A tryptophan in a surface loop was the most distinctive residue at this site on gamma-glutamyl-hercynylcysteine sulfoxide hydrolase from Mycobacterium tuberculosis. Near it lay a proline, a methionine and a helix carrying an arginine and a tyrosine.

Target sequence: MCRHLGWLGAQVAVSSLVLDPPQGLRVQSYAPRRQKHGLMNADGWGVGFFDGAIPRRWRSAAPLWGDTSFHSVAPALRSHCILAAVRSATVGMPIEVSATPPFTDGHWLLAHNGVVDRAVLPAGPAAESVCDSAILAATIFAHGLDALGDTIVKVGAADPNARLNILAANGSRLIATTWGDTLSILRRADGVVLASEPYDDDSGWGDVPDRHLVEVTQKGVTLTALDRAKGPR

Starting nanobody (VHH): ELQLVESGGGLVQAGGSLTVSCAASGFISRNYLDHWSRQAPGKERELVATIDSFGVIIYADTVKGRFTISRDNAKNTLYLQMNSLKPEDTAMYYCARRVYTPQYRVYWGQGTQVTVSG

A model of the two together, with the target as the first chain:
Amino acid sequence: MCRHLGWLGAQVAVSSLVLDPPQGLRVQSYAPRRQKHGLMNADGWGVGFFDGAIPRRWRSAAPLWGDTSFHSVAPALRSHCILAAVRSATVGMPIEVSATPPFTDGHWLLAHNGVVDRAVLPAGPAAESVCDSAILAATIFAHGLDALGDTIVKVGAADPNARLNILAANGSRLIATTWGDTLSILRRADGVVLASEPYDDDSGWGDVPDRHLVEVTQKGVTLTALDRAKGPR
Amino acid sequence: ELQLVESGGGLVQAGGSLTVSCAASGFISRNYLDHWSRQAPGKERELVATIDSFGVIIYADTVKGRFTISRDNAKNTLYLQMNSLKPEDTAMYYCARRVYTPQYRVYWGQGTQVTVSG
């Protein structure tokens, strides 16, 4: 189980989303409010941000809550599009930087909040790690982000116990799915936040229903229900 | 090596109060996070309260306003004061210390049982 956050809007500091809010990702790394599985997200963190259309990543396999270098640098990292995550590793998965979100294909950044049986995922796509989230990311990248909804429905049908909350960003779009965990939206005057759970008690936070695809662009926010795949029968 | 020993659990009537404590020995780092968690029969372990090495405190919503976490640094002891106890607070209570440096590691106590009757 992870916590992740996406931003699209004006240039903002990473610290304003991760550190400064009273229940930001730093606090969520040791005291998440809406997490149903696992006590903490102490198995790594990552911040992805865009320099124009170019994704950049800063990742660690250590807990966010104690990283004094992150606390020093995050106020100086500014971007119009940010994807940050704190990781709780699935039992039996490696704890290492290559297994830490966000993952990338060179154009997109992607985080997965949940669990999936690796046996239902195709063996072909190259993944950054052997962990379930990295293999799922490689599967999603191979199909393309425009097919994200269809990919999640197919994986969820093949693994009924999977939790498949995705958050992805390309510098001009955020795309997310809800599939077994929480997601909330805050529309600010300067941009839009998607987050696993609210980072404060602002009354403007709204919840995304389960089994939905969310897209954020300059045109606004759209929500689309994800239907289960139905066979020809 | 850091060792944690809980004490002070027991049987308490609903509406009563109880303090559990956790004595730490072999303290090795200034950068750490202490917490209490609990596990009721048939349920997953859940976070109750945290206190970090900077004194920042977070409570679970289910205990906020009723429970108080504190630490006596001179005695290297973590406390959980539990007031207005309810039957649903019945659980095994575990203390833990998460140490950031030199390597990330989690140390658990063996637990102390709290049973709330009535």

Numbering runs sequentially along each chain and follows no antibody scheme. All structures and binding outcomes here were computed, with no experiments behind them. The starting nanobody could not be placed reliably on the target, so it had no contacts to describe.

The first mutant combined S29Y in CDR1 with R98S and Y104V in CDR3. For this binder, the replacements were predicted to be roughly binding-neutral. There was still no dependable pose, and the starting sequence was kept.

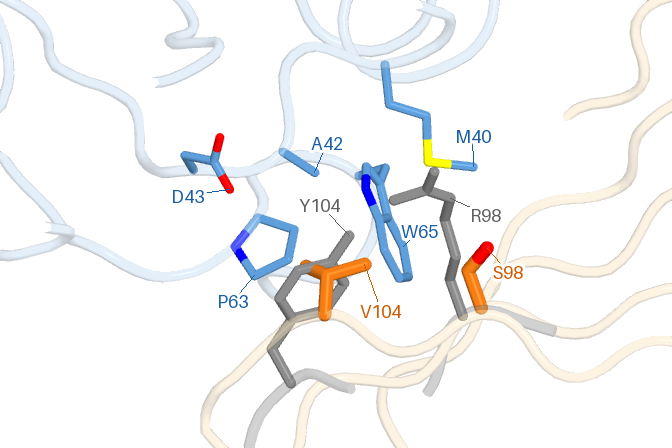
Y104V and R98S, with old side chains in gray, new ones in orange, and target Met40, Ala42, Pro63 and Trp65 in blue. Each close-up shows one of several predicted models, with close polar atoms joined by dashes; a bond that most other predictions lack is treated as absent in the text.

I58T put a smaller, polar side chain in place of a CDR2 isoleucine. When it was introduced, predicted binding was probably weakened. Neither version docked convincingly, so no contact could explain the difference, and the binder kept Ile58.

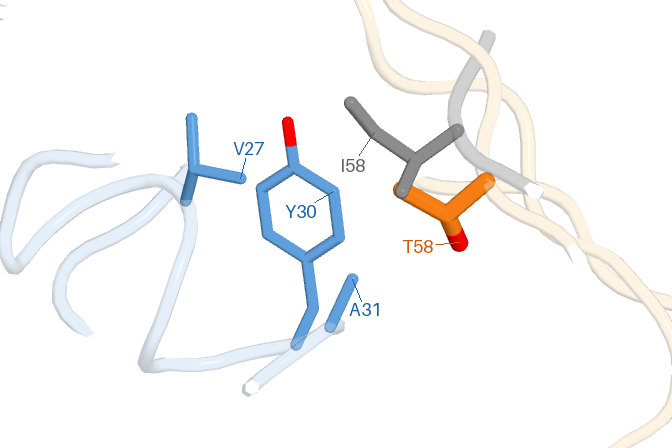
I58T beside target Val27, Tyr30 and Ala31.

D52E lengthened an acidic CDR2 side chain by one methylene. Edited this way, the binder was expected to bind far more strongly, and it became the best design so far. A defined pose emerged, in which its Glu52 formed a salt bridge with target Arg26 while hydrogen-bonding to and resting against target Tyr30. The extra reach likely let the carboxylate engage both residues, which sit about a helical turn apart.

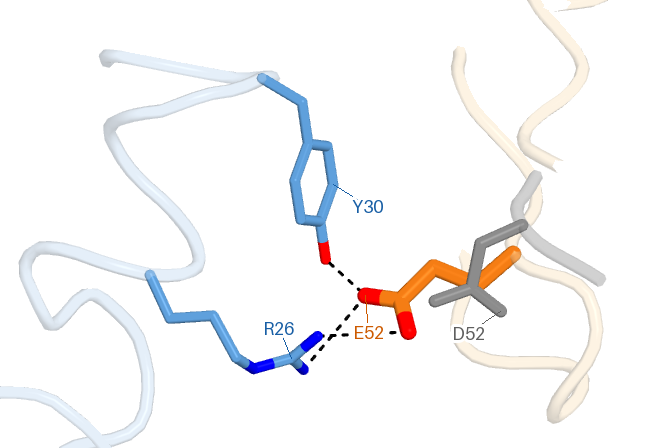
D52E with target Arg26 and Tyr30.

L33H, R98L and Y100E came together. In CDR1, Leu33 had touched target Tyr30 and Met40. In CDR3, Arg98 had lain against target Met40 and Trp65, while Tyr100 had covered target Pro63, Gly66 and Asp67 and hydrogen-bonded to the proline's backbone. Predicted affinity was severely compromised, and the pose became uncertain. Burying a polar histidine or bringing an acid near target Asp67 could have been costly, but the effects could not be separated.

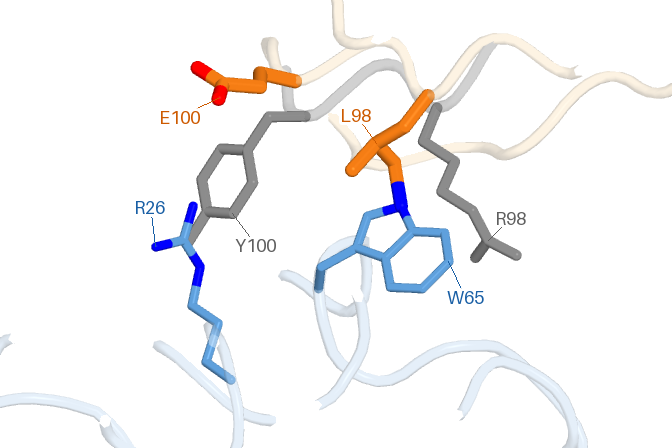
Y100E and R98L with target Arg26 and Trp65, the earlier binder overlaid on the mutant's pose.

R98S alone shortened the binder arginine that met target Met40 and Trp65. It was predicted to hinder binding greatly, and no reliable placement remained. Arginine has a long aliphatic stem and a flat guanidinium group that can lie against methionine and tryptophan, and serine was presumably too short to do the same.

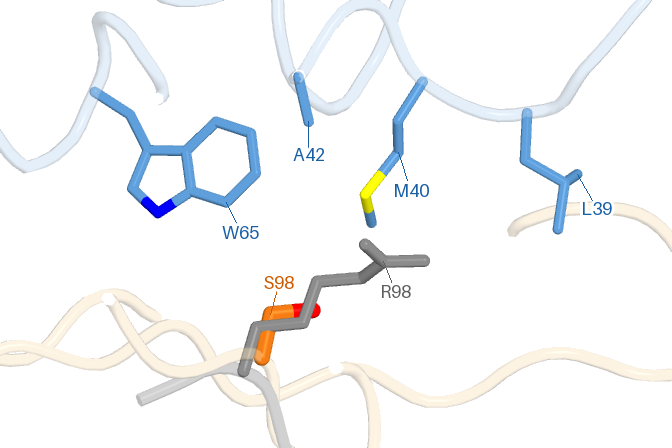
R98S near target Leu39, Met40, Ala42 and Trp65.

E52V exchanged the glutamate that engaged target Arg26 and Tyr30 for a small, branched hydrophobe. With this replacement, modelled binding was sharply weakened and the docking was no longer trustworthy. Valine's side chain can form neither a salt bridge nor a hydrogen bond, which likely accounted for the loss.

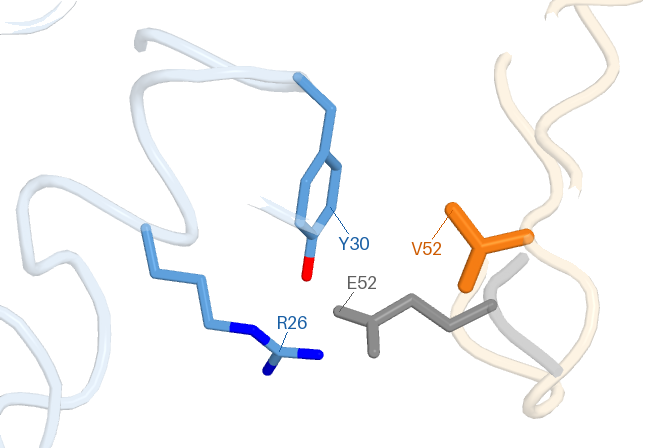
E52V with target Arg26 and Tyr30.

L33W, Y100W and Y104F made up an all-aromatic set. The binder's Leu33 had contacted target Tyr30 and Met40, its Tyr100 the target's Pro63 loop, and its Tyr104 target Ala42, Pro63 and Trp65. This mutant was expected to bind far less strongly, and it had no settled pose. The tryptophans may have crowded the interface, although no single replacement could be blamed.

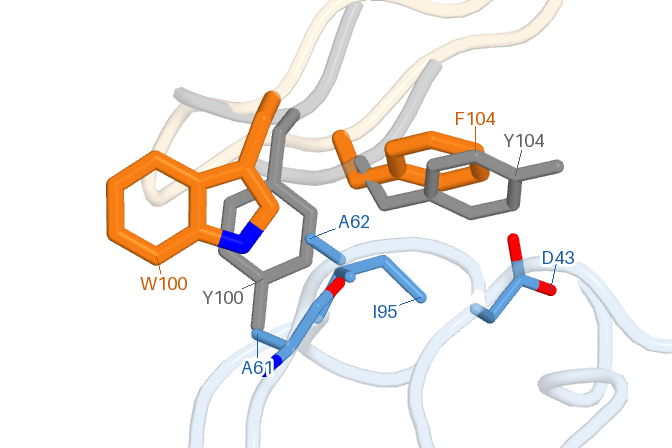
Y100W and Y104F with target Asp43, Ala61, Ala62 and Ile95, the earlier binder overlaid.

L33F, E52D and Y104R altered the leucine beside target Tyr30 and Met40, the glutamate paired with target Arg26, and the tyrosine against target Pro63 and Trp65. Computed affinity fell steeply, leaving no interpretable interface. The return to aspartate was a plausible cause, since it undid the earlier gain, but the other replacements may have contributed.

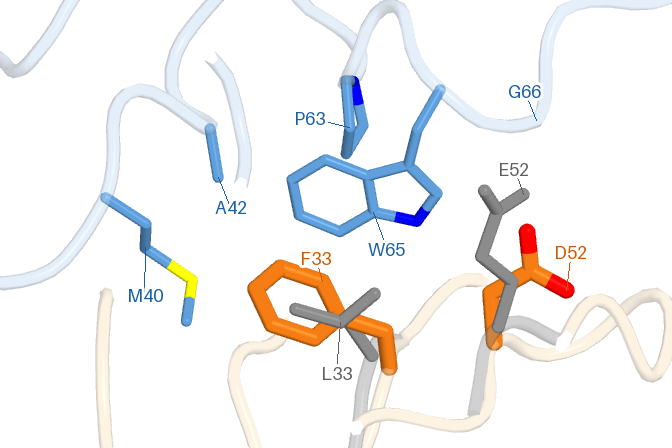
L33F and E52D with target Met40, Ala42, Pro63, Trp65 and Gly66, the earlier binder overlaid.

Y104V by itself removed the CDR3 ring that sat against target Ala42, Pro63 and Trp65. For this binder, it was predicted to hinder binding severely, and the complex lost its defined arrangement. Valine is hydrophobic too, so the patch probably needed the reach or flat face of the ring.

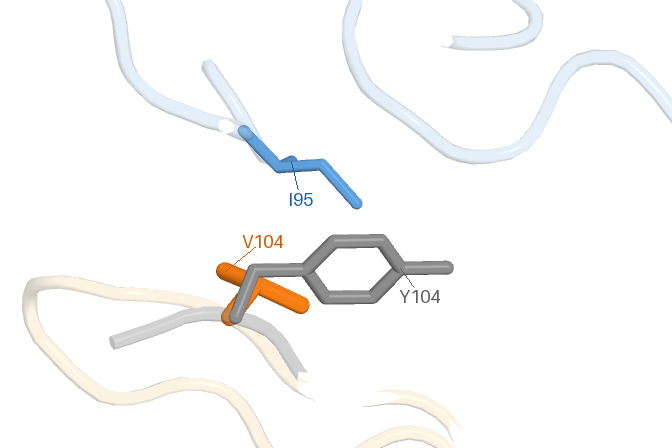
Y104V with target Ile95, the earlier binder overlaid.

E52Y put an aromatic ring where glutamate had engaged target Arg26 and Tyr30. Once it was introduced, predicted binding was much weaker, with no credible pose. Tyrosine can hydrogen-bond but is bulky and uncharged, which suggested that a polar group alone was not enough here.

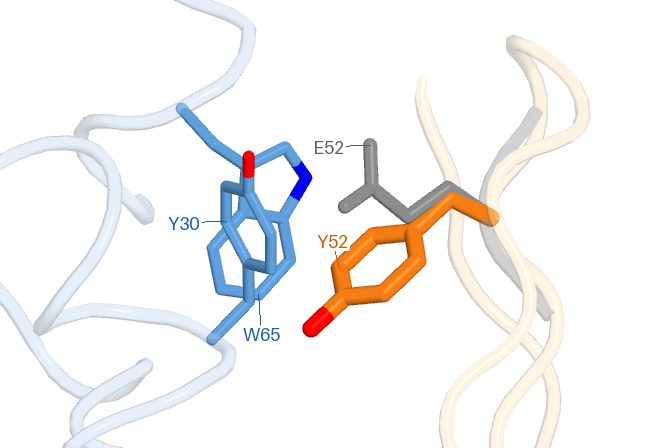
E52Y with target Tyr30 and Trp65, the earlier binder overlaid.

Y100L replaced the CDR3 tyrosine that touched target Pro63, Gly66 and Asp67 and hydrogen-bonded to the proline's backbone. So edited, the binder was expected to bind more strongly, and it became the best design so far, carrying D52E and Y100L. Its Leu100 gave up the hydrogen bond and nestled against target Pro63, Trp65 and Gly66, while framework Arg45 picked up target Leu39. The added nonpolar contact may have outweighed the lost bond.

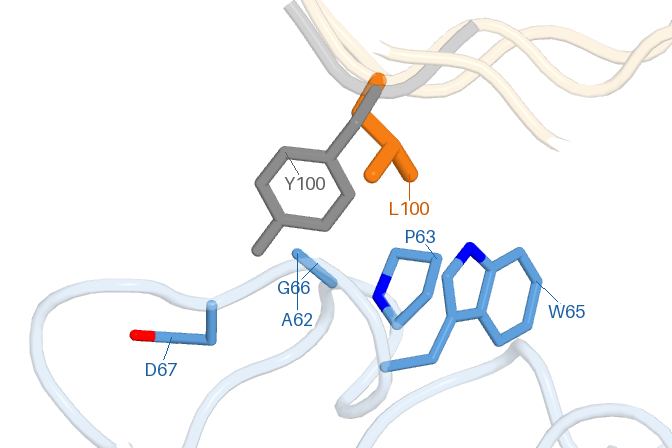
Y100L among target Ala62, Pro63, Trp65, Gly66 and Asp67.

The next mutant joined F54S and I58V in CDR2 with the reversal L100Y. The binder's Phe54 had made no lasting contact, its Ile58 had touched target Val27, Tyr30 and Ala31, and its Leu100 target Pro63, Trp65 and Gly66. Predicted affinity was improved, and all three replacements passed into the best design so far.

The new Ser54 also had no regular partner. Binder Val58 kept target Tyr30 and Ala31, and binder Tyr100 spread over target Ala62, Pro63, Gly66 and Asp67. Asn31 in CDR1 gained a hydrogen bond to the backbone of target Gly66, while framework Arg45 let go of target Leu39. Because leucine had earlier beaten tyrosine, the gain plausibly came from one or both CDR2 changes, though neither was tested alone.

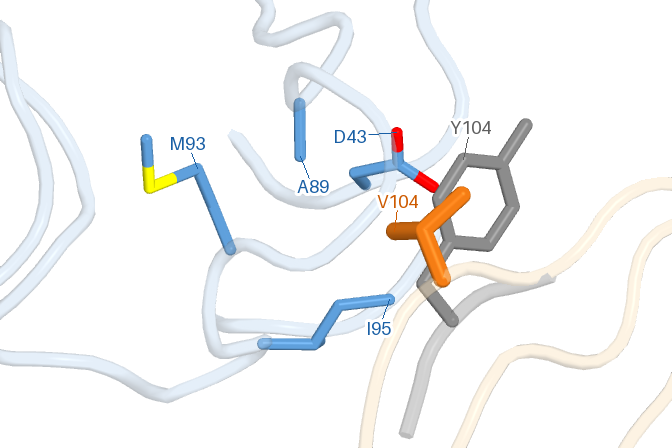
Y104V with target Asp43, Ala89, Met93 and Ile95, the earlier binder overlaid.



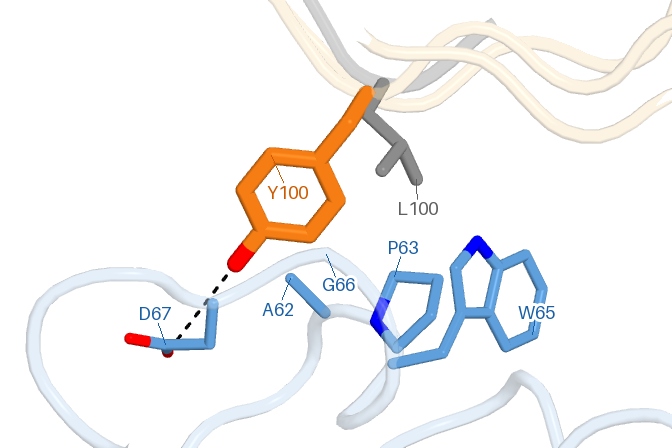
L100Y among target Ala62, Pro63, Trp65, Gly66 and Asp67.

Just before that triple mutant, Y104V had been retried alone in the Leu100 binder, where the tyrosine still touched target Ala42, Pro63 and Trp65. It was again predicted to hinder binding greatly, with no clear pose, so the leucine apparently could not make up for the missing ring.

I57K, R98S and Y104V were then applied to the best design so far. Ile57 in CDR2 had no consistent partner, whereas the binder's Arg98 touched target Met40 and Trp65 and its Tyr104 target Ala42, Pro63 and Trp65. With these replacements, modelled binding was greatly weakened, though a pose survived. Binder Lys57 stayed unengaged, Val104 kept the tyrosine's partners, and Ser98 reached only target Met40, from which binder Leu33 and His35 withdrew. Binder Asn31 moved its hydrogen bond from target Gly66 to Trp65, binder Val58 reached target Val27, and binder Asp61 formed a salt bridge with target Arg33. These gains evidently did not offset thinner packing around the methionine and tryptophan.

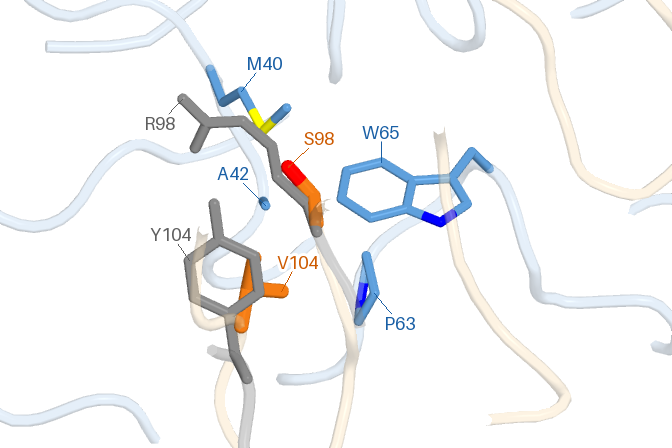
Y104V and R98S with target Met40, Ala42, Pro63 and Trp65, the earlier binder overlaid.

E52D alone kept the charge facing target Arg26 and Tyr30 but shortened the side chain. This mutant was expected to bind far less strongly and could no longer be placed with confidence. The result mirrored D52E and argued that length mattered along with charge.

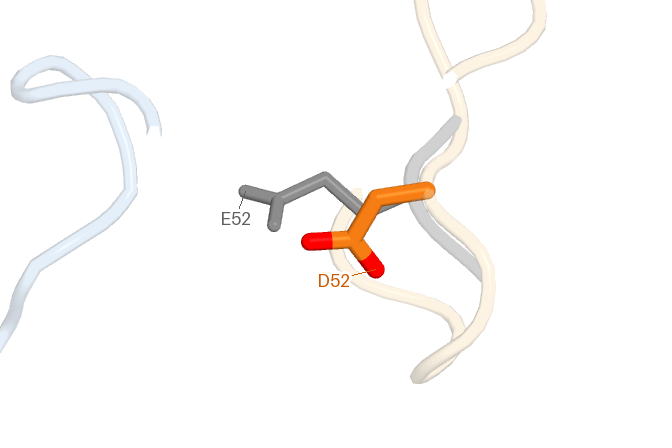
E52D, with the earlier binder overlaid on the mutant's pose.

Y104L put an aliphatic residue larger than valine where tyrosine had met target Ala42, Pro63 and Trp65. Computed affinity was badly compromised. Binder Leu104 held target Ala42 and Trp65 but missed Pro63, and binder Asn31 and Tyr100 both lost target Gly66. Framework Glu44 gained a hydrogen bond to target His37, and framework Arg45 touched target Leu39. The tyrosine ring had probably helped seat the neighboring binder residues on the target loop.

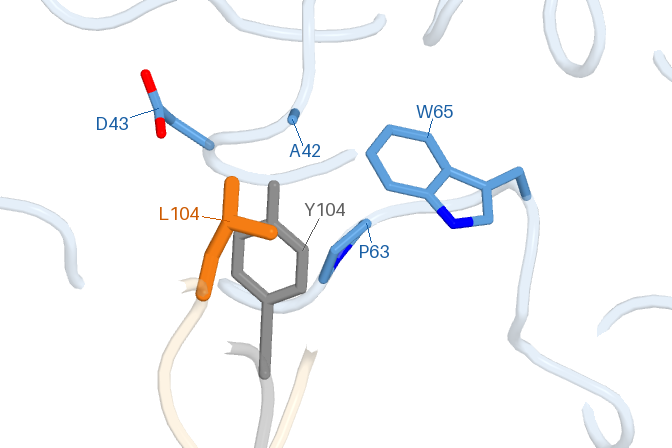
Y104L with target Ala42, Asp43, Pro63 and Trp65.

S29Y, V56L and T101N changed one residue in each CDR. The binder's Ser29 and Thr101 had no persistent contacts, and its Val56 only grazed target Tyr30. Together the replacements were predicted to hinder binding. Binder Tyr29 and Asn101 found no partners, and Leu56 merely brushed target Arg26 and Tyr30. Binder Ser37 met target Leu39 and binder Glu44 hydrogen-bonded to target His37, but the bond from binder Asn31 to target Gly66 disappeared. That loss may have mattered, though the contacts did not clearly explain the result.

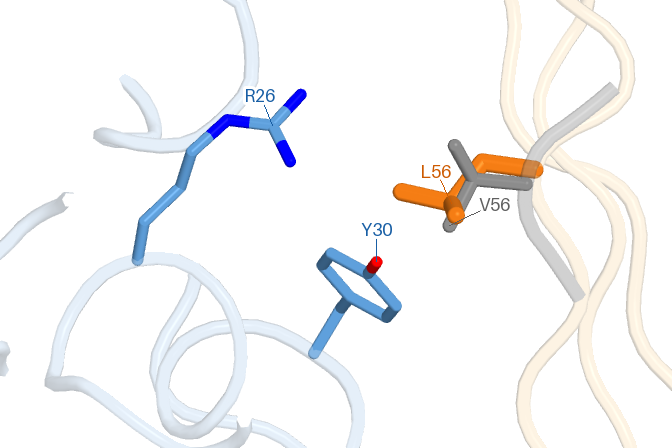
V56L beside target Arg26 and Tyr30.

The best design overall carried D52E, F54S and I58V. It was predicted to bind far better than the start, with moderate confidence in the modelled interface.

Final sequence: ELQLVESGGGLVQAGGSLTVSCAASGFISRNYLDHWSRQAPGKERELVATIESSGVIVYADTVKGRFTISRDNAKNTLYLQMNSLKPEDTAMYYCARRVYTPQYRVYWGQGTQVTVSG

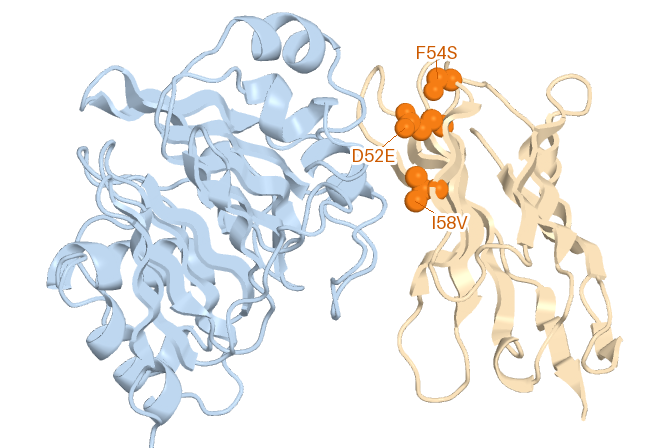
The whole final complex, with the target in pale blue, the binder in pale orange, and side chains that differ from the start as orange spheres.

Against this target, the predictions most clearly favored glutamate at binder position 52, reaching target Arg26 and Tyr30. Aspartate, valine and tyrosine all fared far worse. Around that anchor, binder Leu33, Leu47, Thr50 and Val58 supplied compact packing over target Tyr30 and Ala31, while binder His35 and Trp108 met target Met40 and Leu39 respectively.

In CDR3, the predictions favored the long Arg98 against target Met40 and Trp65, and the aromatic Tyr104 across target Ala42, Pro63 and Trp65. Binder position 100 accepted leucine or tyrosine, and the hydrogen bond from binder Asn31 to target Gly66 looked worth preserving. The changes to avoid were shortening or neutralizing the glutamate, trimming the arginine to serine, and trading the ring at position 104 for an aliphatic side chain, even when new contacts appeared elsewhere.